# A two-helix minibinder for a CHRD domain protein

A histidine on a loop, a few residues along from a proline and a valine, marks this site on a CHRD domain-containing protein from Acetobacteraceae. The neighboring strands are rich in arginine and lysine. All structures and outcomes here are computed, with no affinity measurements behind them.

Target sequence: MLRRFPLLASLSVLAFGAGAVDAHAEIVRLHGRFVAEHGATEVVKGGVKATLDTSSDTLKYRIHYSGLSGAVMVAHLHGPADEGQDAGVLVPIPGPYVGHLKGTLTLTPDQVKDVLDGKTYVNLHTAEHKDGEARAQLVH

Starting binder, 84 residues: MTVEEQIEELMKRIKMVYTVGKESIQEDIDELFELVNEFLKNGTEELLKDIEEQMENIVIATEYVPQLLQQDMEKLLEKIKELQ

This is the structural model for those sequences.
């Protein structure tokens, strides 16, 4: 057998004897549909499709949305929280906000754990709902 | 912000939403066609589901652009009238 490094860094032996391998990247597919939050009454459509790569701690996402009260001003990944609970910003999601967002976020190990635990959500902020108008909890 | 600055911001957003929104939808369509080409080579139920989701996403994004443009154009006219 093989190799290195899931992690670690610090651990030694757990402890290989040695011959070799690929450390399979674990690819976790996640999704969530937008629902209104914070008293919003518009009928939002769309959601988030995402892929977490635990070998690189990256979250690749695609987000589509329509039916908001106006322009999206800001978008974030938030956590840790269950549905119905608010949490702080983990990572901003850049614009431009034209009904379609895509990109890749690099996460910390704690944030990766929050994503895997289903404790993160994407939200969209508008001028009418500065605390957030639409929210998609990311789940496996 | 002054009324004039609000007008300028609306003008910039109207142009940005049209131009960037169109480009983003074109990218989504290109990706749909890549999925279709993969399906033609070796179609799976998973790939068919990805195609259906991409089609839905394209429809959602195409609804956003005209909605926001209409809202911003109405706001622009209102702000212009405030200068009368």
């Amino acid at each position: 057998m093989l190799r290195r490094f899931p992690l670690l860094a610090s651990l030694s032996v757990l402890a290989f004897g040695a011959g070799a391998v690929d450390a399979h990247a674990e690819i976790v597919r996640l999704h969530g549909r937008f629902v209104a939050e914070h008293g919003a009454t518009e009928v939002v459509k769309g959601g988030v499709k995402a892929t977490l790569d635990t070998s690189s701690d990256t979250l690749k996402y695609r987000i589509h949305y329509s039916g908001l009260s106006g322009a999206v001003m800001v978008a974030h990944l938030h956590g840790p929280a269950d549905e119905g609970q608010d949490a702080g910003v983990l990572v901003p999601i850049p614009g431009p906000y034209v009904g379609h967002l895509k990109g890749t976020l690099t996460l910390t190990p704690d944030q990766v754990k929050d994503v895997l635990d289903g404790k993160t959500y994407v939200n969209l902020h508008t001028a009418e709902h500065k605390d957030g108008e639409a929210r998609a909890q990311l789940v496996h | 912000m002054t009324v004039e600055e609000q007008i300028e911001e609306l003008m910039k957003r109207i142009k940005m939403v049209y131009t960037v929104g169109k480009e983003s939808i074109q990218e989504d369509i290109d990706e749909l066609f890549e999925l279709v080409n993969e399906f033609l080579k070796n179609g799976t139920e998973e790939l068919l589901k990805d195609i259906e989701e991409q089609m839905e996403n394209i429809v959602i994004a195409t609804e956003y652009v005209p909605q926001l443009l209409q809202q911003d154009m109405e706001k622009l006219l209102e702000k212009i009238k405030e200068l009368q």

Initially, binder helix 1 lays Met16 and Val20 against target Pro96 and Val98, while its Ser24 and Asp28 hydrogen bond to target His100. Helix 2 rests Ile60 and Tyr64 around target Tyr65, and acidic residues on both helices pair with the target's positive charges. Each candidate edits the current lead, the best design so far.

## E63L

Applied to the starting design, E63L is predicted to be binding-neutral. On helix 2, binder Glu63 forms a salt bridge with target Lys45, whereas leucine only grazes target Ser66. New hydrogen bonds from binder Ile60 to target Ser66 and binder Tyr64 to target Gly70 may offset the loss. The lead is unchanged.

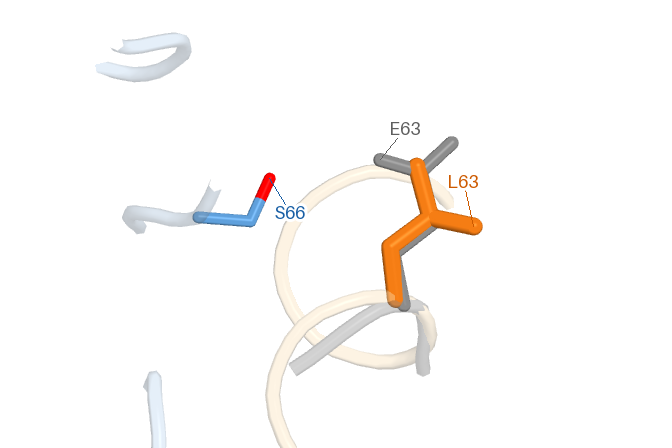
E63L near target Ser66, with the old binder overlaid on the new pose: old side chain gray, new one orange, target residues blue. Only one of the repeated predictions is pictured each time, with dashes for its possible hydrogen bonds; some don't hold up in repeat predictions, and the text doesn't count them.

## E31D

With E31D, affinity will probably stay put. Binder Glu31, on helix 1, pairs with target Arg62 and Lys102. The shorter aspartate keeps only Arg62, which binder Asp28 now also engages, perhaps compensating. The edit is not kept.

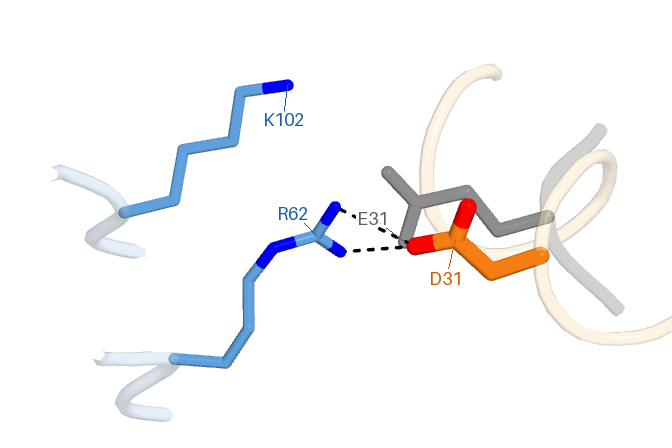
E31D with target Arg62 and Lys102.

## E46Q/E56I

The E46Q/E56I variant probably binds far worse and is dropped. In the lead, these helix 2 glutamates pair with target Arg29 and Arg33, respectively. Both charges disappear and the variant cannot be placed reliably, so neither edit can be singled out.

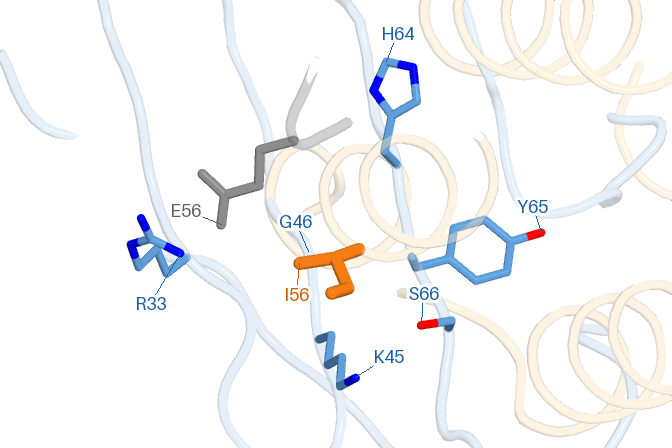
E56I overlaid on the earlier pose, with target residues including Arg33, Lys45 and His64.

## D50R/I60V

Predicted affinity following D50R/I60V turns out about unchanged. Binder Asp50 pairs with target Arg29 and Lys49, while arginine finds no lasting partner, suggesting that these salt bridges are dispensable. Binder Val60 preserves isoleucine's packing against target Lys45, Gly46, His64 and Tyr65, and adds a backbone hydrogen bond to Ser66. Neither edit is kept.

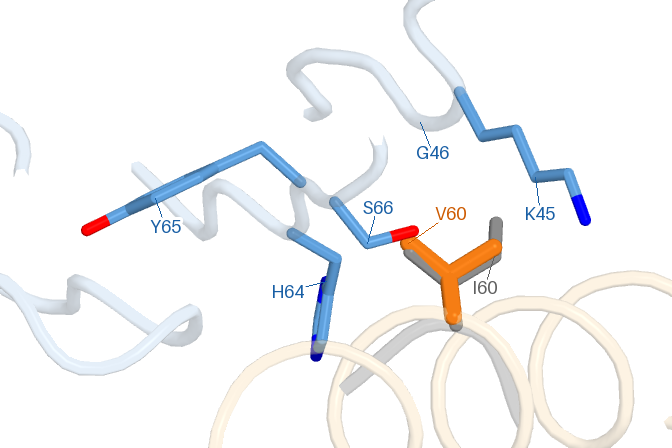
I60V with target Lys45, Gly46, His64, Tyr65 and Ser66.

## E56L

Applied to the current lead, E56L strongly disfavors predicted binding and is discarded. Leucine cannot make binder Glu56's salt bridge to target Arg33, and no dependable binding mode emerges. A hydrophobic side chain may suit this charged spot poorly, which could also account for the E46Q/E56I result.

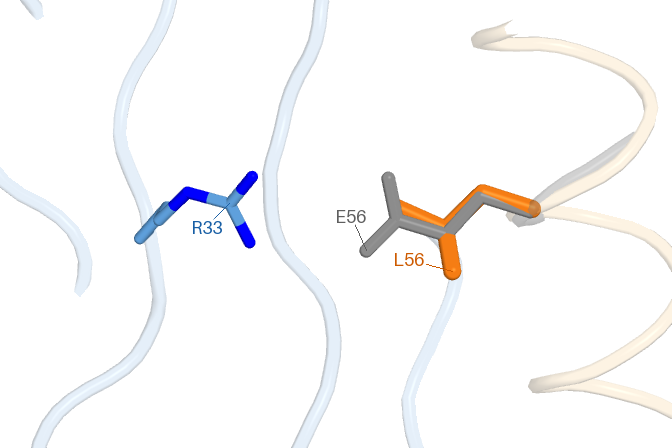
E56L overlaid on the earlier pose beside target Arg33.

## N57T/Q67I

With N57T/Q67I, affinity will probably fall sharply. On helix 2, binder Asn57 rests against target His64, and binder Gln67 hydrogen bonds to the backbone of target Gly67 and Leu68. Isoleucine's side chain cannot make such bonds, and both replacements are beta-branched, which helices tend to disfavor. The variant's placement is uncertain, the edits' shares are unresolved, and both are dropped.

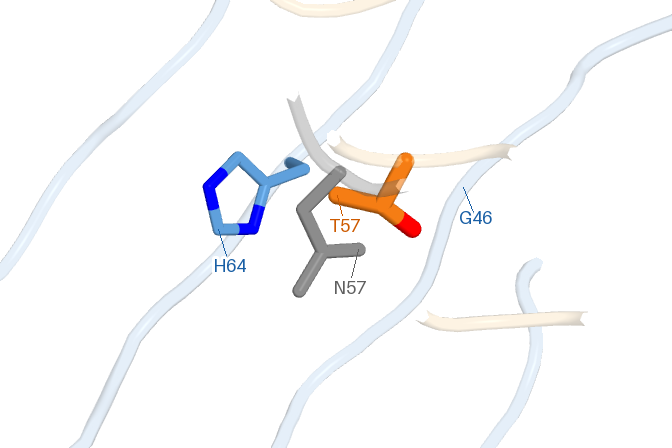
N57T with target Gly46 and His64.

## D50W/E63Y

The D50W/E63Y variant probably binds much worse and is set aside. Bulky aromatics replace the binder acids that pair with target Arg29, Lys49 and Lys45, leaving no convincing complex. Earlier candidates tolerate losing either charge, so bulk or the combined loss is a likelier cause.

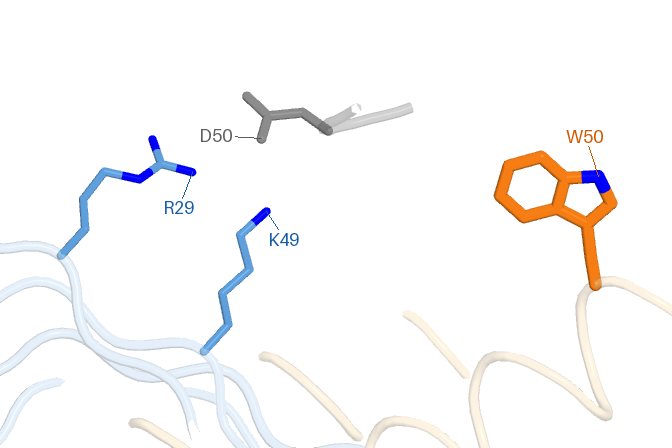
D50W overlaid on the earlier pose beside target Arg29 and Lys49.

## V65T

Predicted affinity following V65T turns out far lower. Binder Val65, on helix 2, only brushes target Val98, and the threonine variant has no reliable placement. So light a contact does not explain the drop, though a hydroxyl might disturb the binder's own packing. Valine stays.

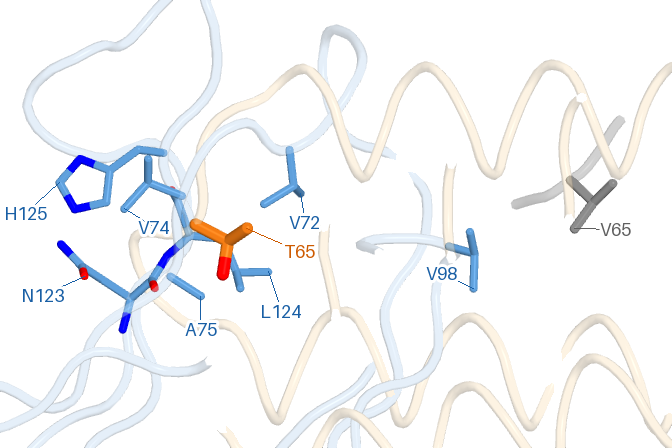
V65T overlaid on the earlier pose, with target residues including Val72, Val74 and Val98.

## Y64N

Applied to the current lead, Y64N strongly favors binding in the model. Binder Tyr64 packs against target Tyr65, Ser66, Val98 and Gly99, whereas asparagine hydrogen bonds to the backbone of Tyr65 and Gly99. A small amide seems to fit this exposed backbone better than a large ring.

Helix 1 adjusts too: binder Val17 meets target Val98 and binder Ser24 changes its hydrogen bonding to target His100, while contacts from binder Val20 to target Pro96 and binder Glu31 to target Lys102 lapse. This candidate becomes the lead.

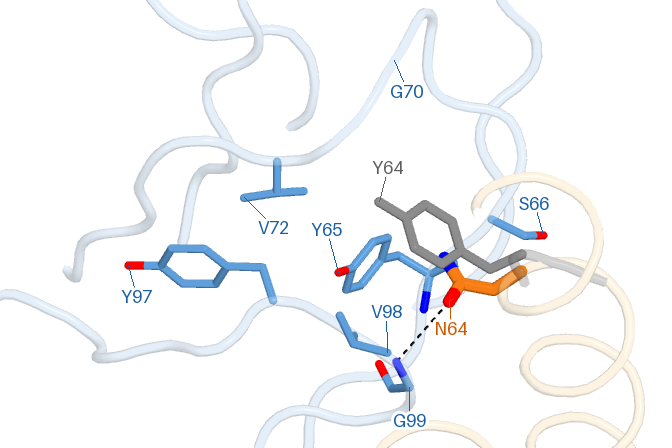
Y64N with target residues including Tyr65, Ser66, Val98 and Gly99.

## E63Y

With E63Y, affinity will probably decrease steeply. Binder Glu63 now both pairs with target Lys45 and hydrogen bonds to target Ser66, and the tyrosine variant finds no dependable placement. Since leucine is tolerated in the starting design, the ring's bulk may matter more than the lost charge, although the backgrounds differ. Glutamate stays.

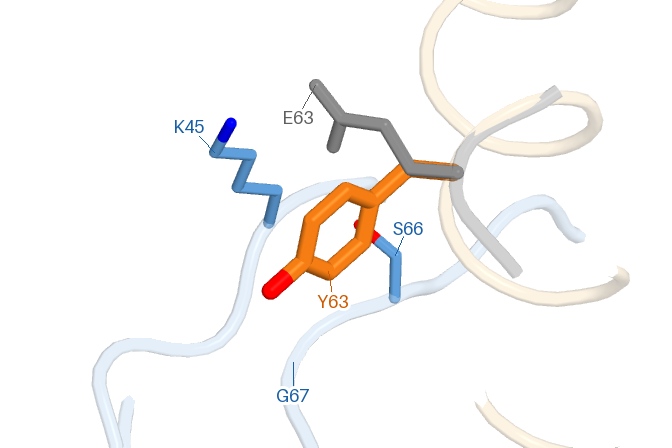
E63Y overlaid on the earlier pose, with target Lys45, Ser66 and Gly67.

## K49E

The K49E variant probably binds about equally well. Neither lysine nor glutamate at this helix 2 position keeps contact with the target, so the charge reversal has little to act on. It is not kept.

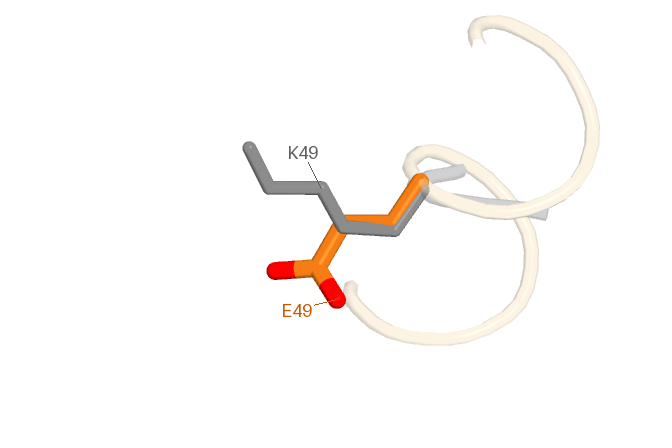
K49E, with no target residue close enough to be drawn.

## K49F/P66L

Predicted affinity following K49F/P66L turns out higher. Neither binder position holds a contact with the target, before or after. Binder Asn64 gains packing against target Tyr65 and Gly99, while binder Glu46 and Asp50 give up their salt bridges. Replacing proline may steady helix 2 near Asn64, but the edits are not tested separately. Both enter the lead.

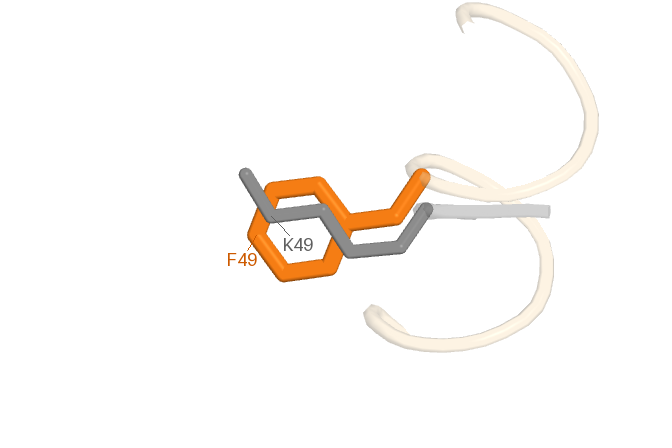
K49F, with no target residue near enough to show.

## D28S/E46I

Applied to the current lead, D28S/E46I is expected to disfavor binding. Binder Asp28 pairs with target Arg62 and hydrogen bonds to target His64 and His100; serine retains only His100. Binder Ser24 also stops packing against target Gly99 and His100. Binder position 46 has no stable contact either way, which points to D28S without isolating it. Both edits are dropped.

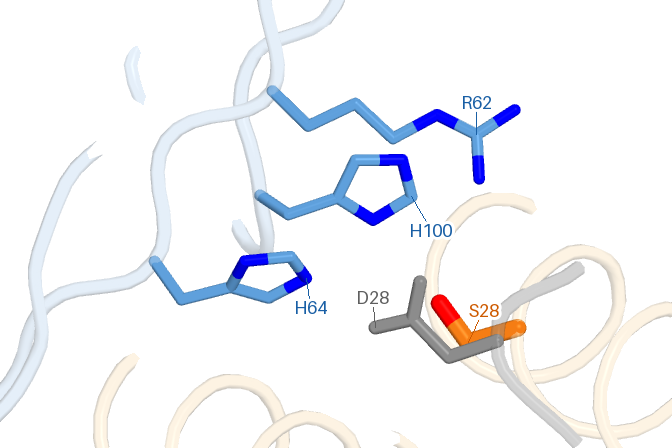
D28S with target Arg62, His64 and His100.

## E31I

With E31I, affinity will probably hold steady. Binder Glu31's salt bridge to target Arg62 gives way to isoleucine packing against the same residue, and binder Asp28 also loses its pairing with that arginine. Nonpolar contact may substitute for charge here. The lead stands.

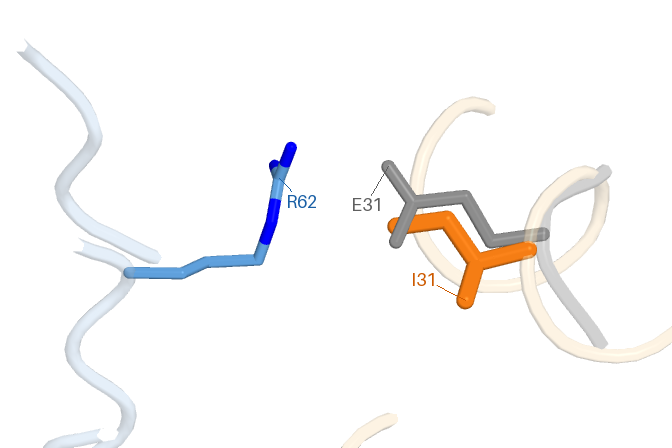
E31I beside target Arg62.

## E56D

The E56D variant probably binds about as well as the lead, which is retained. The shorter acid loses binder Glu56's salt bridge to target Arg33 and gains no lasting contact. That bridge therefore looks optional in this background, and the leucine result may reflect lost polarity or negative charge more generally.

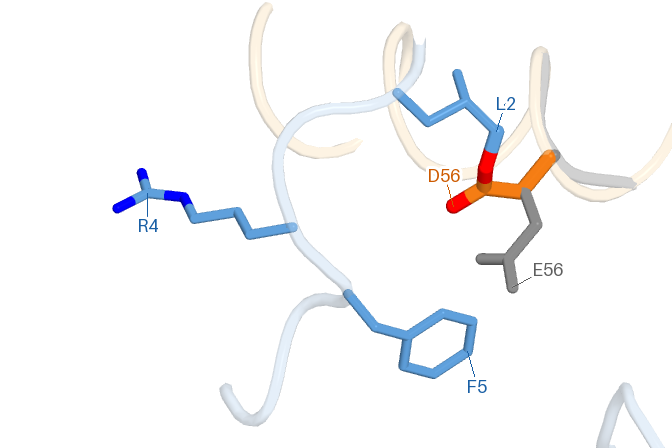
E56D with target Leu2, Arg4 and Phe5, the old binder overlaid on the new pose.

## N57S/Q67L

Predicted affinity following N57S/Q67L turns out much lower. Binder Ser57 still packs against target His64, but binder Leu67 loses glutamine's hydrogen bond to the target Leu68 backbone and merely skims Ser66. Binder Glu27 also lets go of target His100. The lost glutamine is the likelier cause, although position 57 changes in both candidates that remove it. Neither edit is kept.

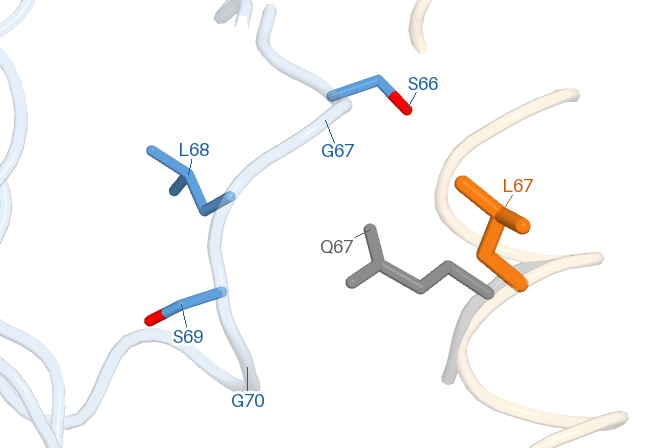
Q67L beside the target loop from Ser66 to Gly70.

## E53G

Applied to the current lead, E53G is computed to be binding-neutral. Binder Glu53 packs against target Lys49 and forms a salt bridge with it, and glycine gives up both. This helix 2 contact apparently contributes little. The lead is unchanged.

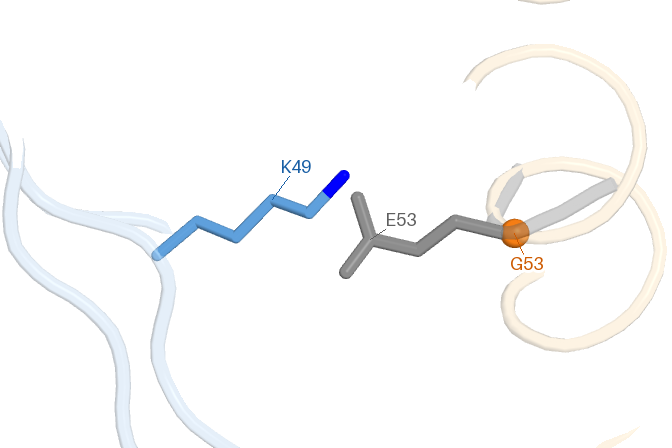
E53G beside target Lys49.

## The final design

The best design carries K49F/Y64N/P66L. It is predicted to bind far better than the start, with a confidently modelled interface.

Final sequence: MTVEEQIEELMKRIKMVYTVGKESIQEDIDELFELVNEFLKNGTEELLFDIEEQMENIVIATENVLQLLQQDMEKLLEKIKELQ

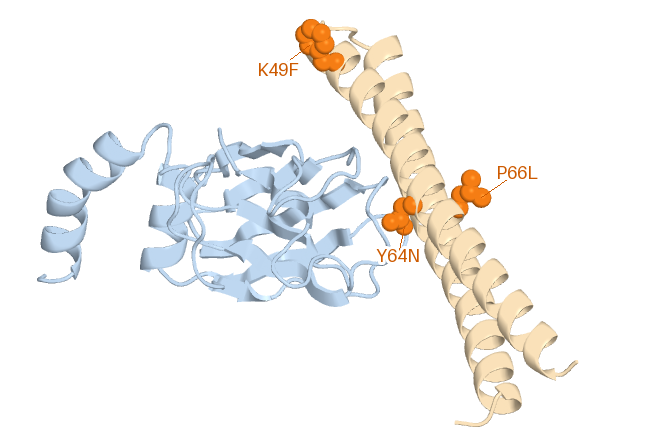
The whole final complex, target pale blue and binder pale orange, with side chains that differ from the start as orange spheres.

## What this target wants from a binder

The predictions favor a small amide at binder position 64, bonding to the target backbone at Gly99 and packing against Tyr65. Around it, they favor an aliphatic residue at binder position 60, valine at 65, and probably glutamine at 67 for the target Leu68 backbone. Phe49 and Leu66 help as a pair, apparently indirectly.

On helix 1, binder Asp28 appears to suit target Arg62, His64 and His100, with binder Ser24 and Glu27 also meeting His100. Binder Met16, Val17, Val20 and Leu68 cover target Val98, though none is varied here.

Individual salt bridges from binder positions 31, 50, 53, 56 and 63 look expendable, but the replacement matters. The predictions argue against hydrophobic residues at 56, tyrosine at 63 or 64, threonine at 65, and replacing Asn57 and Gln67 together.